The target is an SprT-like domain-containing protein from Holophagaceae.

Target sequence: MSRCAGLFVIEKDRRGIWRPEIRLSTPLLRRRDWPWPVQVCGCNCRNPEDVVRRILEHELLHYKLWKDGVDWGHTDRFRDLAWAAFSHQSITHGIGTEA

Starting nanobody, numbered sequentially along the chain: QLQLVESGGGLVQAGGSLRLSCTASGFTNYMGWFRQGPGKEREFVASIDVGDGSTYYADSVKGRFTISRDNAKNTLYLQMNSLKSEDTAVYYCAAVRGYGSGYIDDSTMFSYWGKGTRVTVSS

Co-folded model of the target and the binder:
Amino acid sequence: MSRCAGLFVIEKDRRGIWRPEIRLSTPLLRRRDWPWPVQVCGCNCRNPEDVVRRILEHELLHYKLWKDGVDWGHTDRFRDLAWAAFSHQSITHGIGTEA
Amino acid sequence: QLQLVESGGGLVQAGGSLRLSCTASGFTNYMGWFRQGPGKEREFVASIDVGDGSTYYADSVKGRFTISRDNAKNTLYLQMNSLKSEDTAVYYCAAVRGYGSGYIDDSTMFSYWGKGTRVTVSS
Repeated sequence: MSRCAGLFVIEKDRRGIWRPEIRLSTPLLRRRDWPWPVQVCGCNCRNPEDVVRRILEHELLHYKLWKDGVDWGHTDRFRDLAWAAFSHQSITHGIGTEA
Repeated sequence: QLQLVESGGGLVQAGGSLRLSCTASGFTNYMGWFRQGPGKEREFVASIDVGDGSTYYADSVKGRFTISRDNAKNTLYLQMNSLKSEDTAVYYCAAVRGYGSGYIDDSTMFSYWGKGTRVTVSS
């Protein structure tokens, strides 16, 4: 079970309008001394910039689907788009003790 | 907009049990419990993914505390057994509407917080 490094969030503002947010774990993003290589979204990462990039790609897919008005969770559509757009081989982006 | 109301706190003897409840006024994807003891920073206790029911616990409470949820009632529970004086704290319910993967133990990931319920464990 991997620690969540990013989260795509939908919140209602004061005016009642749903607003998207991407939240990133600052401690995980500031870490420079990962036991390289690490896998994020099924992609080998060899530096902290790779890690941040893969996490952001994952959250942007949620945003894209939400904006398109379709199910924006971890569906087959999400997985297919993740592969097609970014070559992500996994729909998990947690970093840590992966199975 | 989303409101979280905790209940169930109180005074309990060491070794005793207590069950906390948190009722949410609407849908959430992740919920959790945090606590803040006297003179300490707020710390993670447990979290649950509302969708698949998977749970995660702080090491200090594993085997003693159980987080659970009644989806029909939008109510989160924390069953606390074998209570110790170190468990004395204000316990906060937290929630967020979002998708992530893995477990969430970072308080900055949560959008909504209850006002807290006080638990005092006496020896």

Every structure and binding outcome here comes from prediction, and nothing was measured.

The first candidate combined Gly98Glu with Met109Asp, and the modelled interface deteriorated sharply from the starting template. Binder Met109 had rested against target Leu7, Arg23, Leu24 and Ser25, while Gly98 skimmed target Leu7 through Val9. No reliable pose emerged, but placing acids beside this largely hydrophobic stretch was a plausible cause.

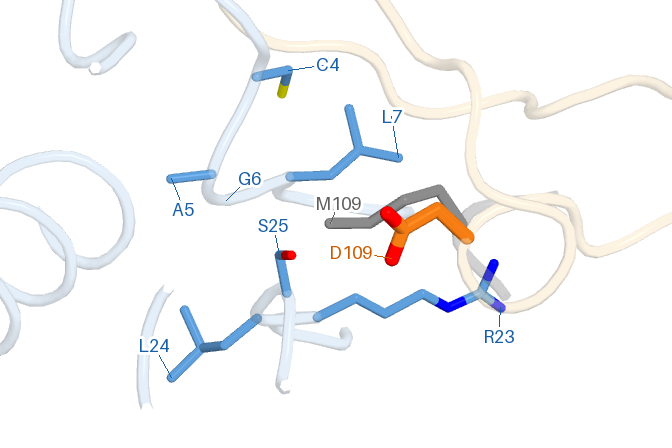
Met109Asp overlaid on the template pose near target Leu7 and Arg23, with the old side chain gray, the new one orange and target residues blue. Here and below, any dashes link polar atoms that lie close in one sampled model; the text goes by what most predictions agree on, which may be fewer bonds.

Val96Lys with Gly102Thr also brought a large deterioration. Binder Val96 had packed against target Leu7 and Val9, unlikely partners for a charged lysine, and Gly102 had grazed target Ser2 and Cys4. The candidate could not be placed confidently, and either mutation could have been responsible.

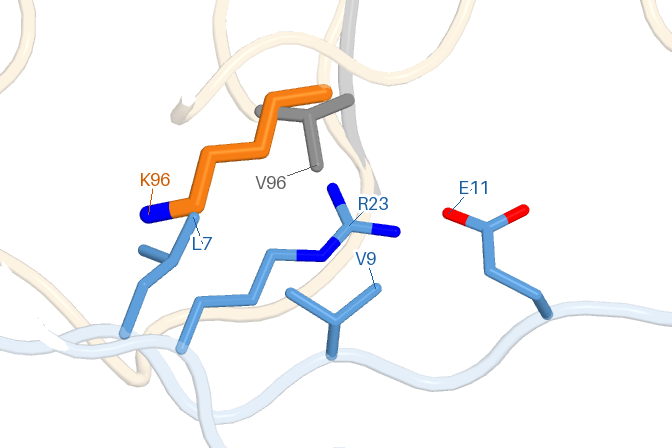
Val96Lys overlaid on the template pose beside target Leu7 and Val9.

With Arg97Asn and Gly102Ile, the interface deteriorated. Binder Arg97 had made a backbone hydrogen bond with target Ile10 and a salt bridge with target Glu11. Asparagine lacks that charge and isoleucine adds bulk at 102, but the uncertain pose showed neither effect directly.

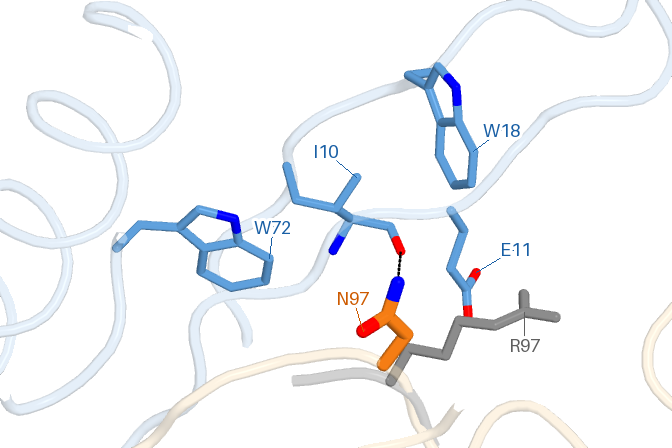
Arg97Asn near target Ile10 and Glu11.

Pairing Gly102Met with Ser111Arg likewise made the interface deteriorate. Binder Ser111 had hydrogen-bonded to target Glu11 and Arg23. A long arginine may have crowded that spot or been repelled by target Arg23, though there was no dependable pose to check.

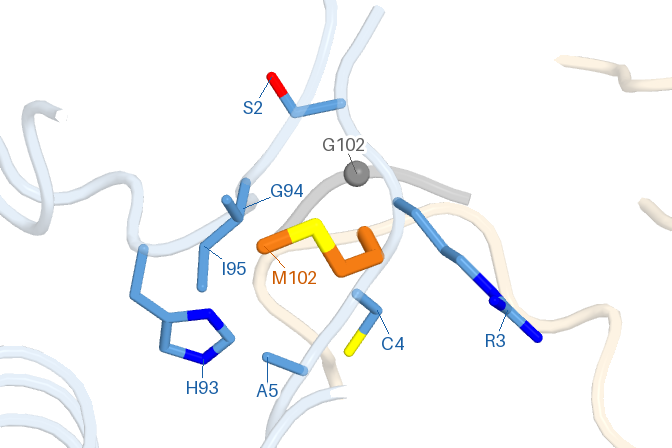
Gly102Met overlaid on the template pose near target Ser2, Cys4 and His93.

The next candidate carried Val96Ser and Ser101Gly, and its interface deteriorated badly. Both mutations trimmed side chains in use: binder Val96 against target Leu7 and Val9, and Ser101 against target Thr92. Lost packing could explain why the prediction failed to settle on a binding mode.

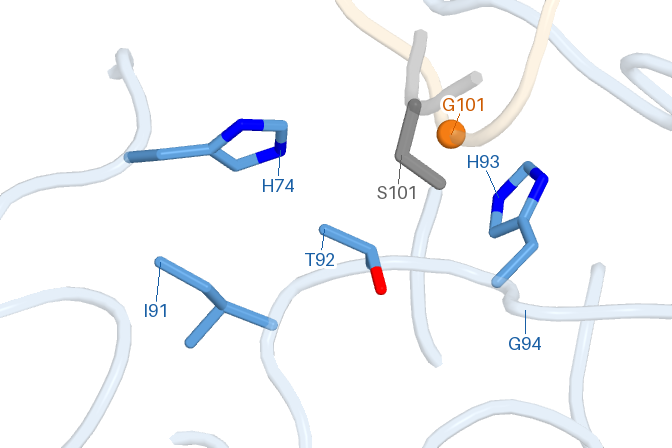
Ser101Gly near target Thr92 and His93.

Gly102Ala plus Asp106Pro caused a severe deterioration. The original residues had only brushed the target, Asp106 at target Ser25 and Pro27, so their contacts explained little, and the new pose was unreliable. Both mutations restrict backbone angles and may have distorted the binding loop.

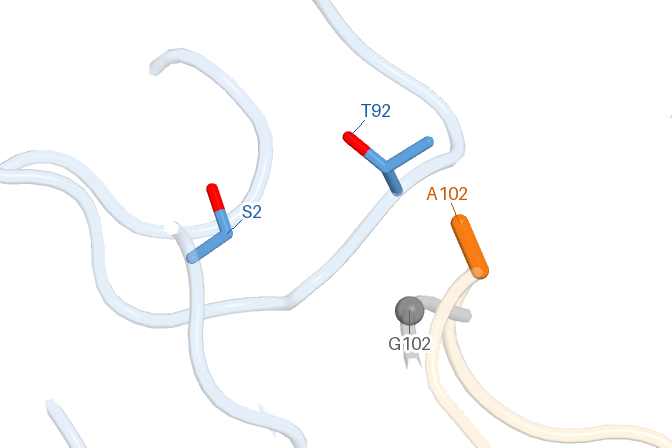
Gly102Ala near target Ser2 and Thr92.

When Gly102Thr was combined with Met109Thr, the interface deteriorated. A short, branched threonine probably could not reproduce methionine's reach across target Leu7 and Arg23 through Ser25. With the binder's placement in doubt, that cost could not be separated from losing the glycine.

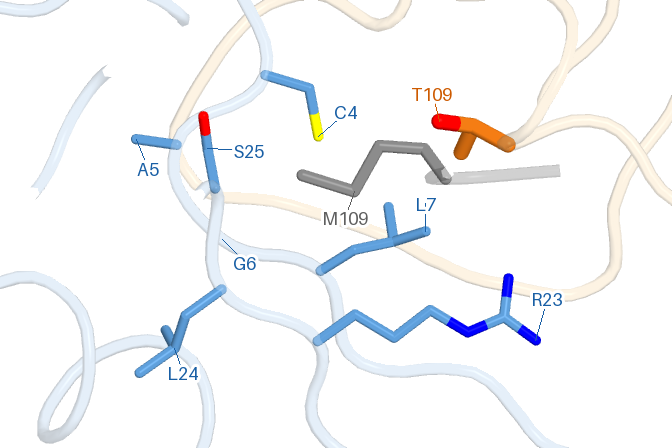
Met109Thr near target Leu7, Arg23, Leu24 and Ser25.

With Arg97Asn and Asp105Trp, the modelled interface improved, and this candidate became the template. Binder Trp105 replaced a salt bridge to target Arg3 with packing against target Arg3, Pro27 and Leu28, and hydrogen-bonded to the backbone of target Cys4. Asn97 gave up the salt bridge to target Glu11 and only grazed target Phe8 through Ile10. The broad indole surface plausibly outweighed the lost charge pairs, although neither mutation was tested alone.

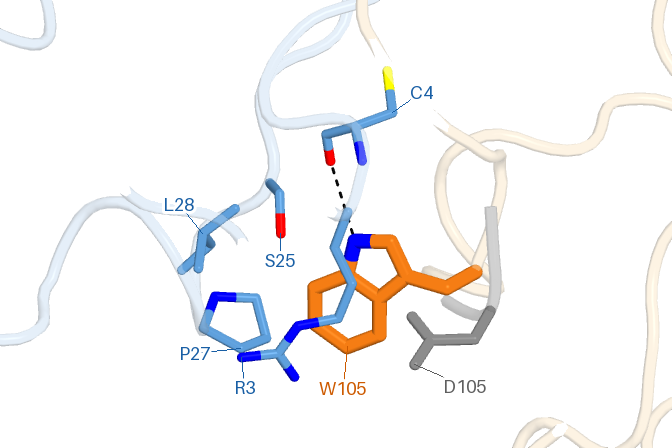
Asp105Trp near target Arg3, Cys4, Pro27 and Leu28.

Asn97Met with Met109Asp made the interface deteriorate from this new template. Binder Met97 gained packing and a backbone hydrogen bond with target Ile10, but Asp109 kept only target Leu7 from methionine's wide footprint. The pose shifted, and binder Val96 lost its packing on target Leu7, suggesting that methionine at 109 had helped seat the loop.

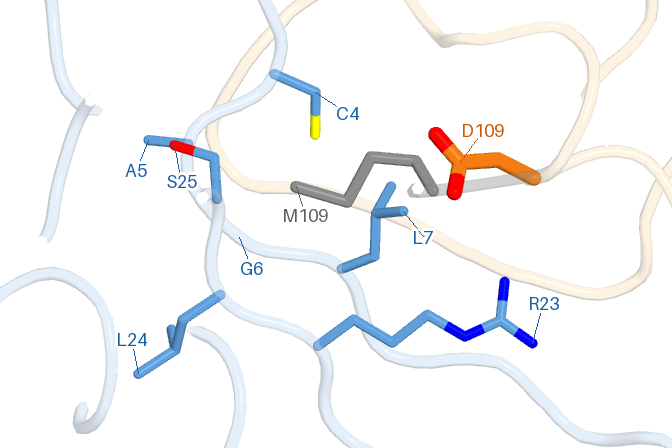
Met109Asp near target Leu7, Arg23 and Ser25.

After Ile104Phe and Asp106Ile, the interface deteriorated steeply. In the template, binder Ile104 lay against target Cys4, and Asp106 hydrogen-bonded to target Ser25. An isoleucine side chain cannot make that bond, and phenylalanine may have been too large, but no trustworthy pose was available to tell.

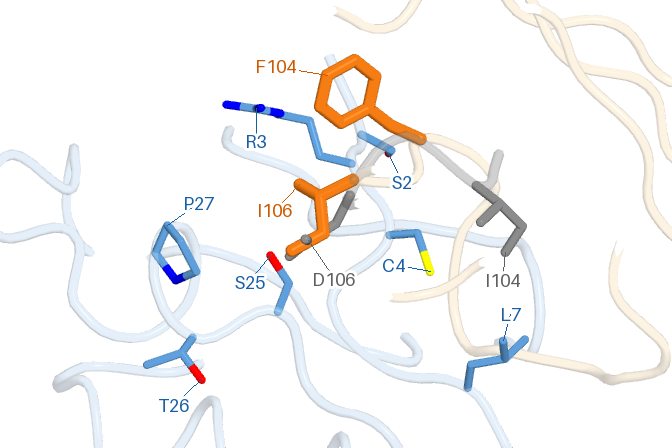
Asp106Ile and Ile104Phe near target Cys4 and Ser25.

Tyr99Phe and Gly102Ala together produced a large deterioration. Binder Phe99 kept tyrosine's backbone bond with target Phe8 and its packing on target His62, Trp72 and Gly73. The losses flanked Ala102: binder Ser101 and Tyr103 lost hydrogen bonds to the backbones of target Ile91 and Ser2, respectively. This suggested that even a methyl group at 102 disturbed the loop.

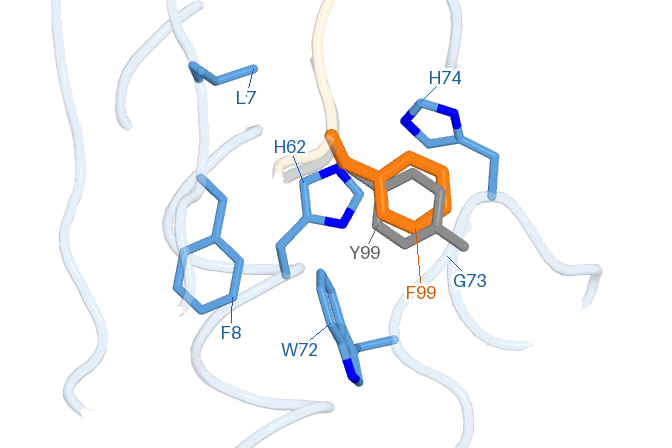
Tyr99Phe near target Phe8, His62 and Trp72.

Gly100Pro and Tyr103Phe together improved the interface, and both entered the template. Where glycine had made only glancing contact, binder Pro100 packed against target Cys4 and Leu7. Phe103 retained tyrosine's packing on target Met1 through Arg3 and backbone bonds with target Ser2 and Cys4, and also reached target Glu98. Proline may have filled a gap and stiffened the loop, offsetting the contacts that binder Tyr99 lost with target Phe8 and His62, and Trp105 with target Leu28.

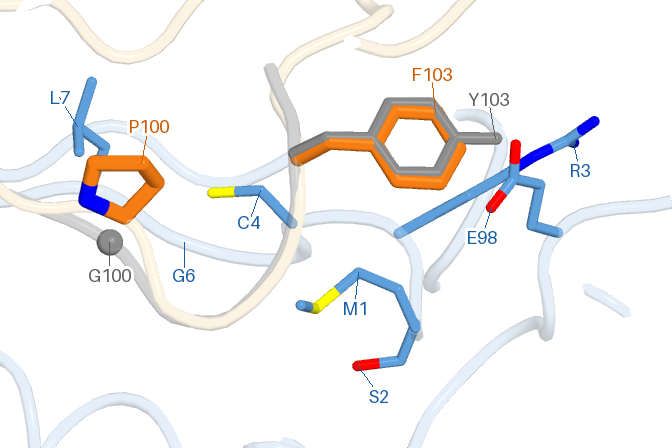
Tyr103Phe and Gly100Pro near target Met1, Cys4, Leu7 and Glu98.

The candidate bearing Asn29Arg and Tyr99Thr improved the interface further and replaced the template. Binder Arg29 leaned on target Trp72, whereas asparagine had made no steady contact, and Thr99 gave up tyrosine's packing on target Trp72 and Gly73. Binder Asn97 also gained hydrogen bonds to target Ile10 and Glu11. Arginine pairs well with aromatic faces, so it may have taken over a surface the smaller threonine vacated.

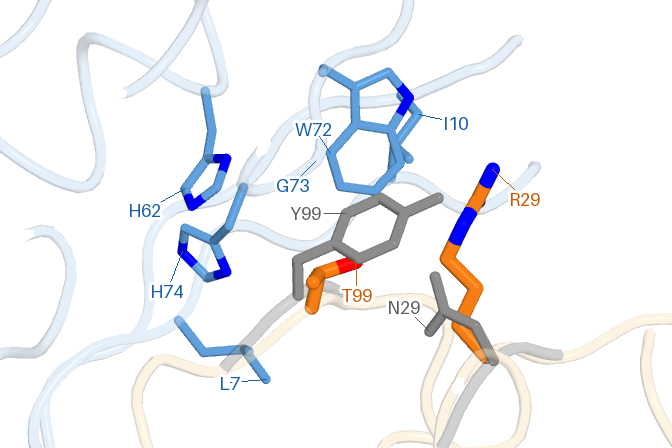
Tyr99Thr and Asn29Arg near target His62, Trp72 and Gly73.

With Asn97Asp and Met109Val, the interface deteriorated greatly, leaving no convincing pose. Binder Asn97 had nestled against target Ile10 and Glu11; aspartate loses the side-chain hydrogen-bond donor and would put an acid beside an acid. Valine was probably also too short to cover methionine's patch around target Leu7 and Arg23.

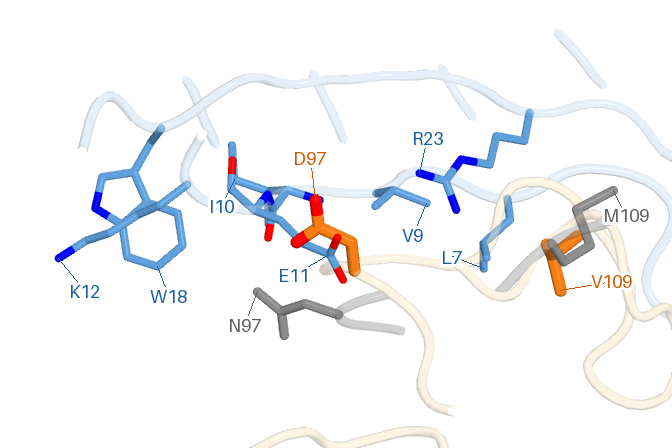
Asn97Asp and Met109Val overlaid on the template pose near target Leu7, Ile10, Glu11 and Arg23.

Asn97Ala with Trp105Gln led to a marked deterioration. Binder Ala97 kept its backbone bonds but lost the side-chain hydrogen bond and packing with target Ile10. Gln105 still touched target Arg3 but no longer Pro27. A new salt bridge from binder Asp106 to target Arg3 apparently could not compensate for the smaller side chains.

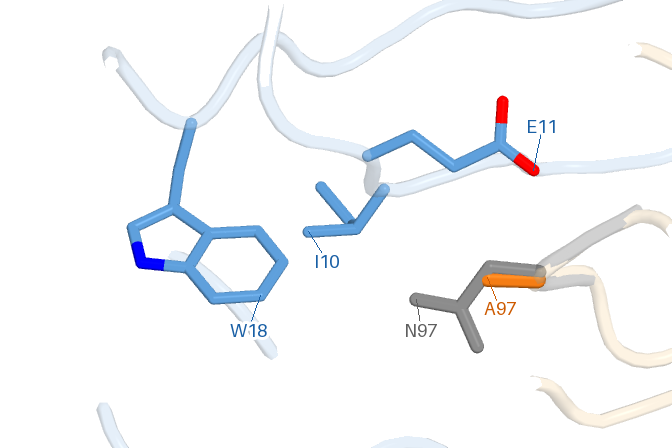
Asn97Ala near target Ile10, Glu11 and Trp18.

Asp106Tyr and Phe110Val came next, and the interface deteriorated severely. Binder Asp106 had hydrogen-bonded to target Ser25 and touched target Pro27, a spot perhaps too tight for tyrosine. Phe110 had scarcely met target Arg23, though it might have supported the loop itself. The pose was too uncertain to test either idea.

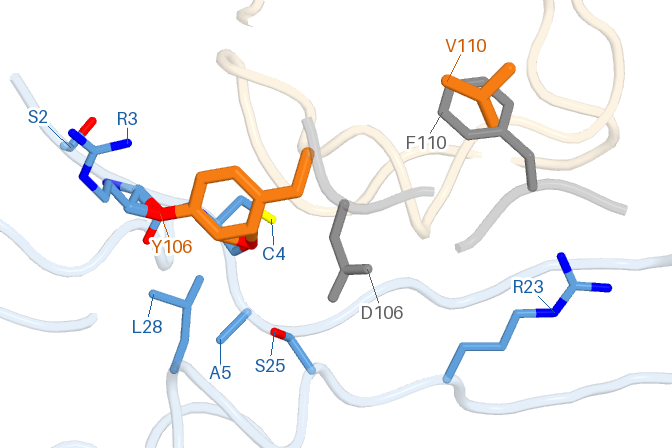
Asp106Tyr and Phe110Val near target Arg3, Arg23 and Ser25.

Combining Asp106Thr with Ser111Gln made the interface deteriorate sharply. Binder Thr106 lost steady contact with the target. Gln111 kept a hydrogen bond to target Glu11 but traded target Arg23 for Val9 and the Ile10 backbone. Binder Asn97 lost its own side-chain bond to that backbone, so the longer glutamine may have competed with it.

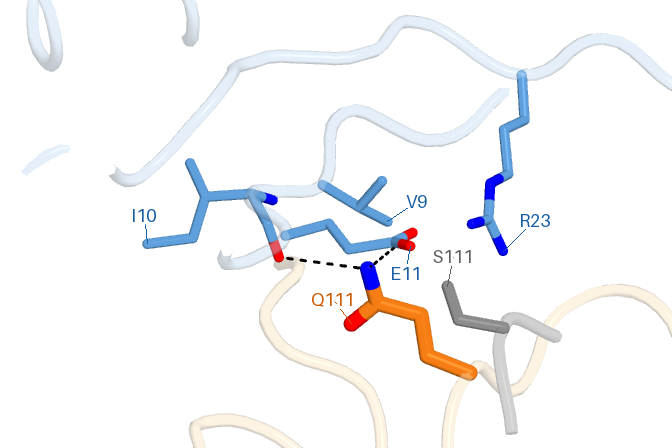
Ser111Gln near target Val9, Ile10, Glu11 and Arg23.

Under Phe103Gln and Tyr112Asn, the interface deteriorated. Binder Gln103 preserved the backbone bonds with target Ser2 and Cys4 but lost the packing on target Met1 through Arg3. Asn112 hardly reached target Glu11, where tyrosine had rested. Backbone pairing seemed unable to replace the surface supplied by these aromatic rings.

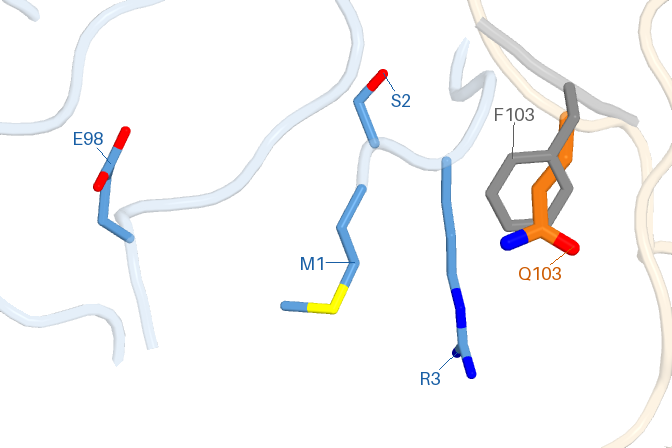
Phe103Gln near target Met1, Ser2 and Arg3.

Ser101Pro with Trp105Tyr gave a large deterioration and no credible pose. Binder Ser101 had lain against target Thr92 and His93 and hydrogen-bonded to the latter's backbone. Proline removes the hydroxyl and constrains the chain, while tyrosine may have covered target Arg3 and Pro27 less well than tryptophan.

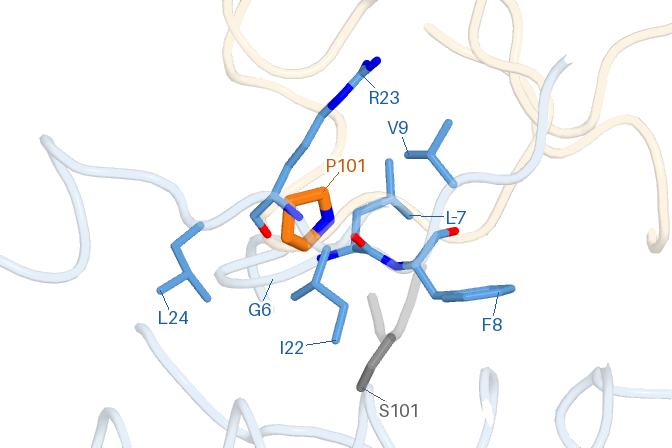
Ser101Pro overlaid on the template pose, with target Leu7, Phe8 and Arg23.

The best design carried Asn29Arg, Arg97Asn, Tyr99Thr, Gly100Pro, Tyr103Phe and Asp105Trp. Its interface was confidently predicted and greatly improved over the start.

Its sequence: QLQLVESGGGLVQAGGSLRLSCTASGFTRYMGWFRQGPGKEREFVASIDVGDGSTYYADSVKGRFTISRDNAKNTLYLQMNSLKSEDTAVYYCAAVNGTPSGFIWDSTMFSYWGKGTRVTVSS

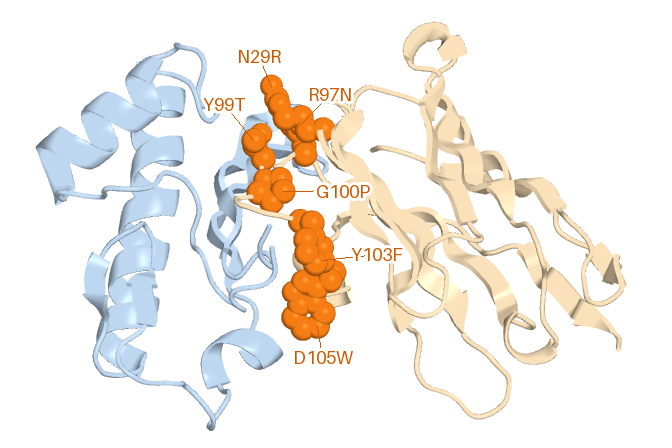
The whole final complex, with the target pale blue, the binder pale orange and side chains that differ from the start as orange spheres.

Taken together, the predictions favored a binding loop that hydrogen-bonded to the target backbone at Ser2, Cys4 and Ile10 and covered the nearby surface with nonpolar side chains. Binder Val96, Pro100, Ile104 and the long, flexible Met109 gathered around target Leu7. Aromatic rings suited binder position 103, against target Met1 through Arg3, and position 105, where tryptophan spanned target Arg3 and Pro27. Binder Arg29 supplied a partner for target Trp72.

Around that core, the models preferred compact polar residues: binder Asn97 at target Ile10 and Glu11, Ser101 at target His93, Asp106 at target Ser25, and Ser111 between target Glu11 and Arg23, with binder Tyr112 also resting on that glutamate. They disfavored candidates that replaced binder Gly102, shortened Met109, made Val96 polar, enlarged Ser111, or substituted Ser101 or Asp106. Because mutations always came in pairs, each of these single-position preferences remained an inference.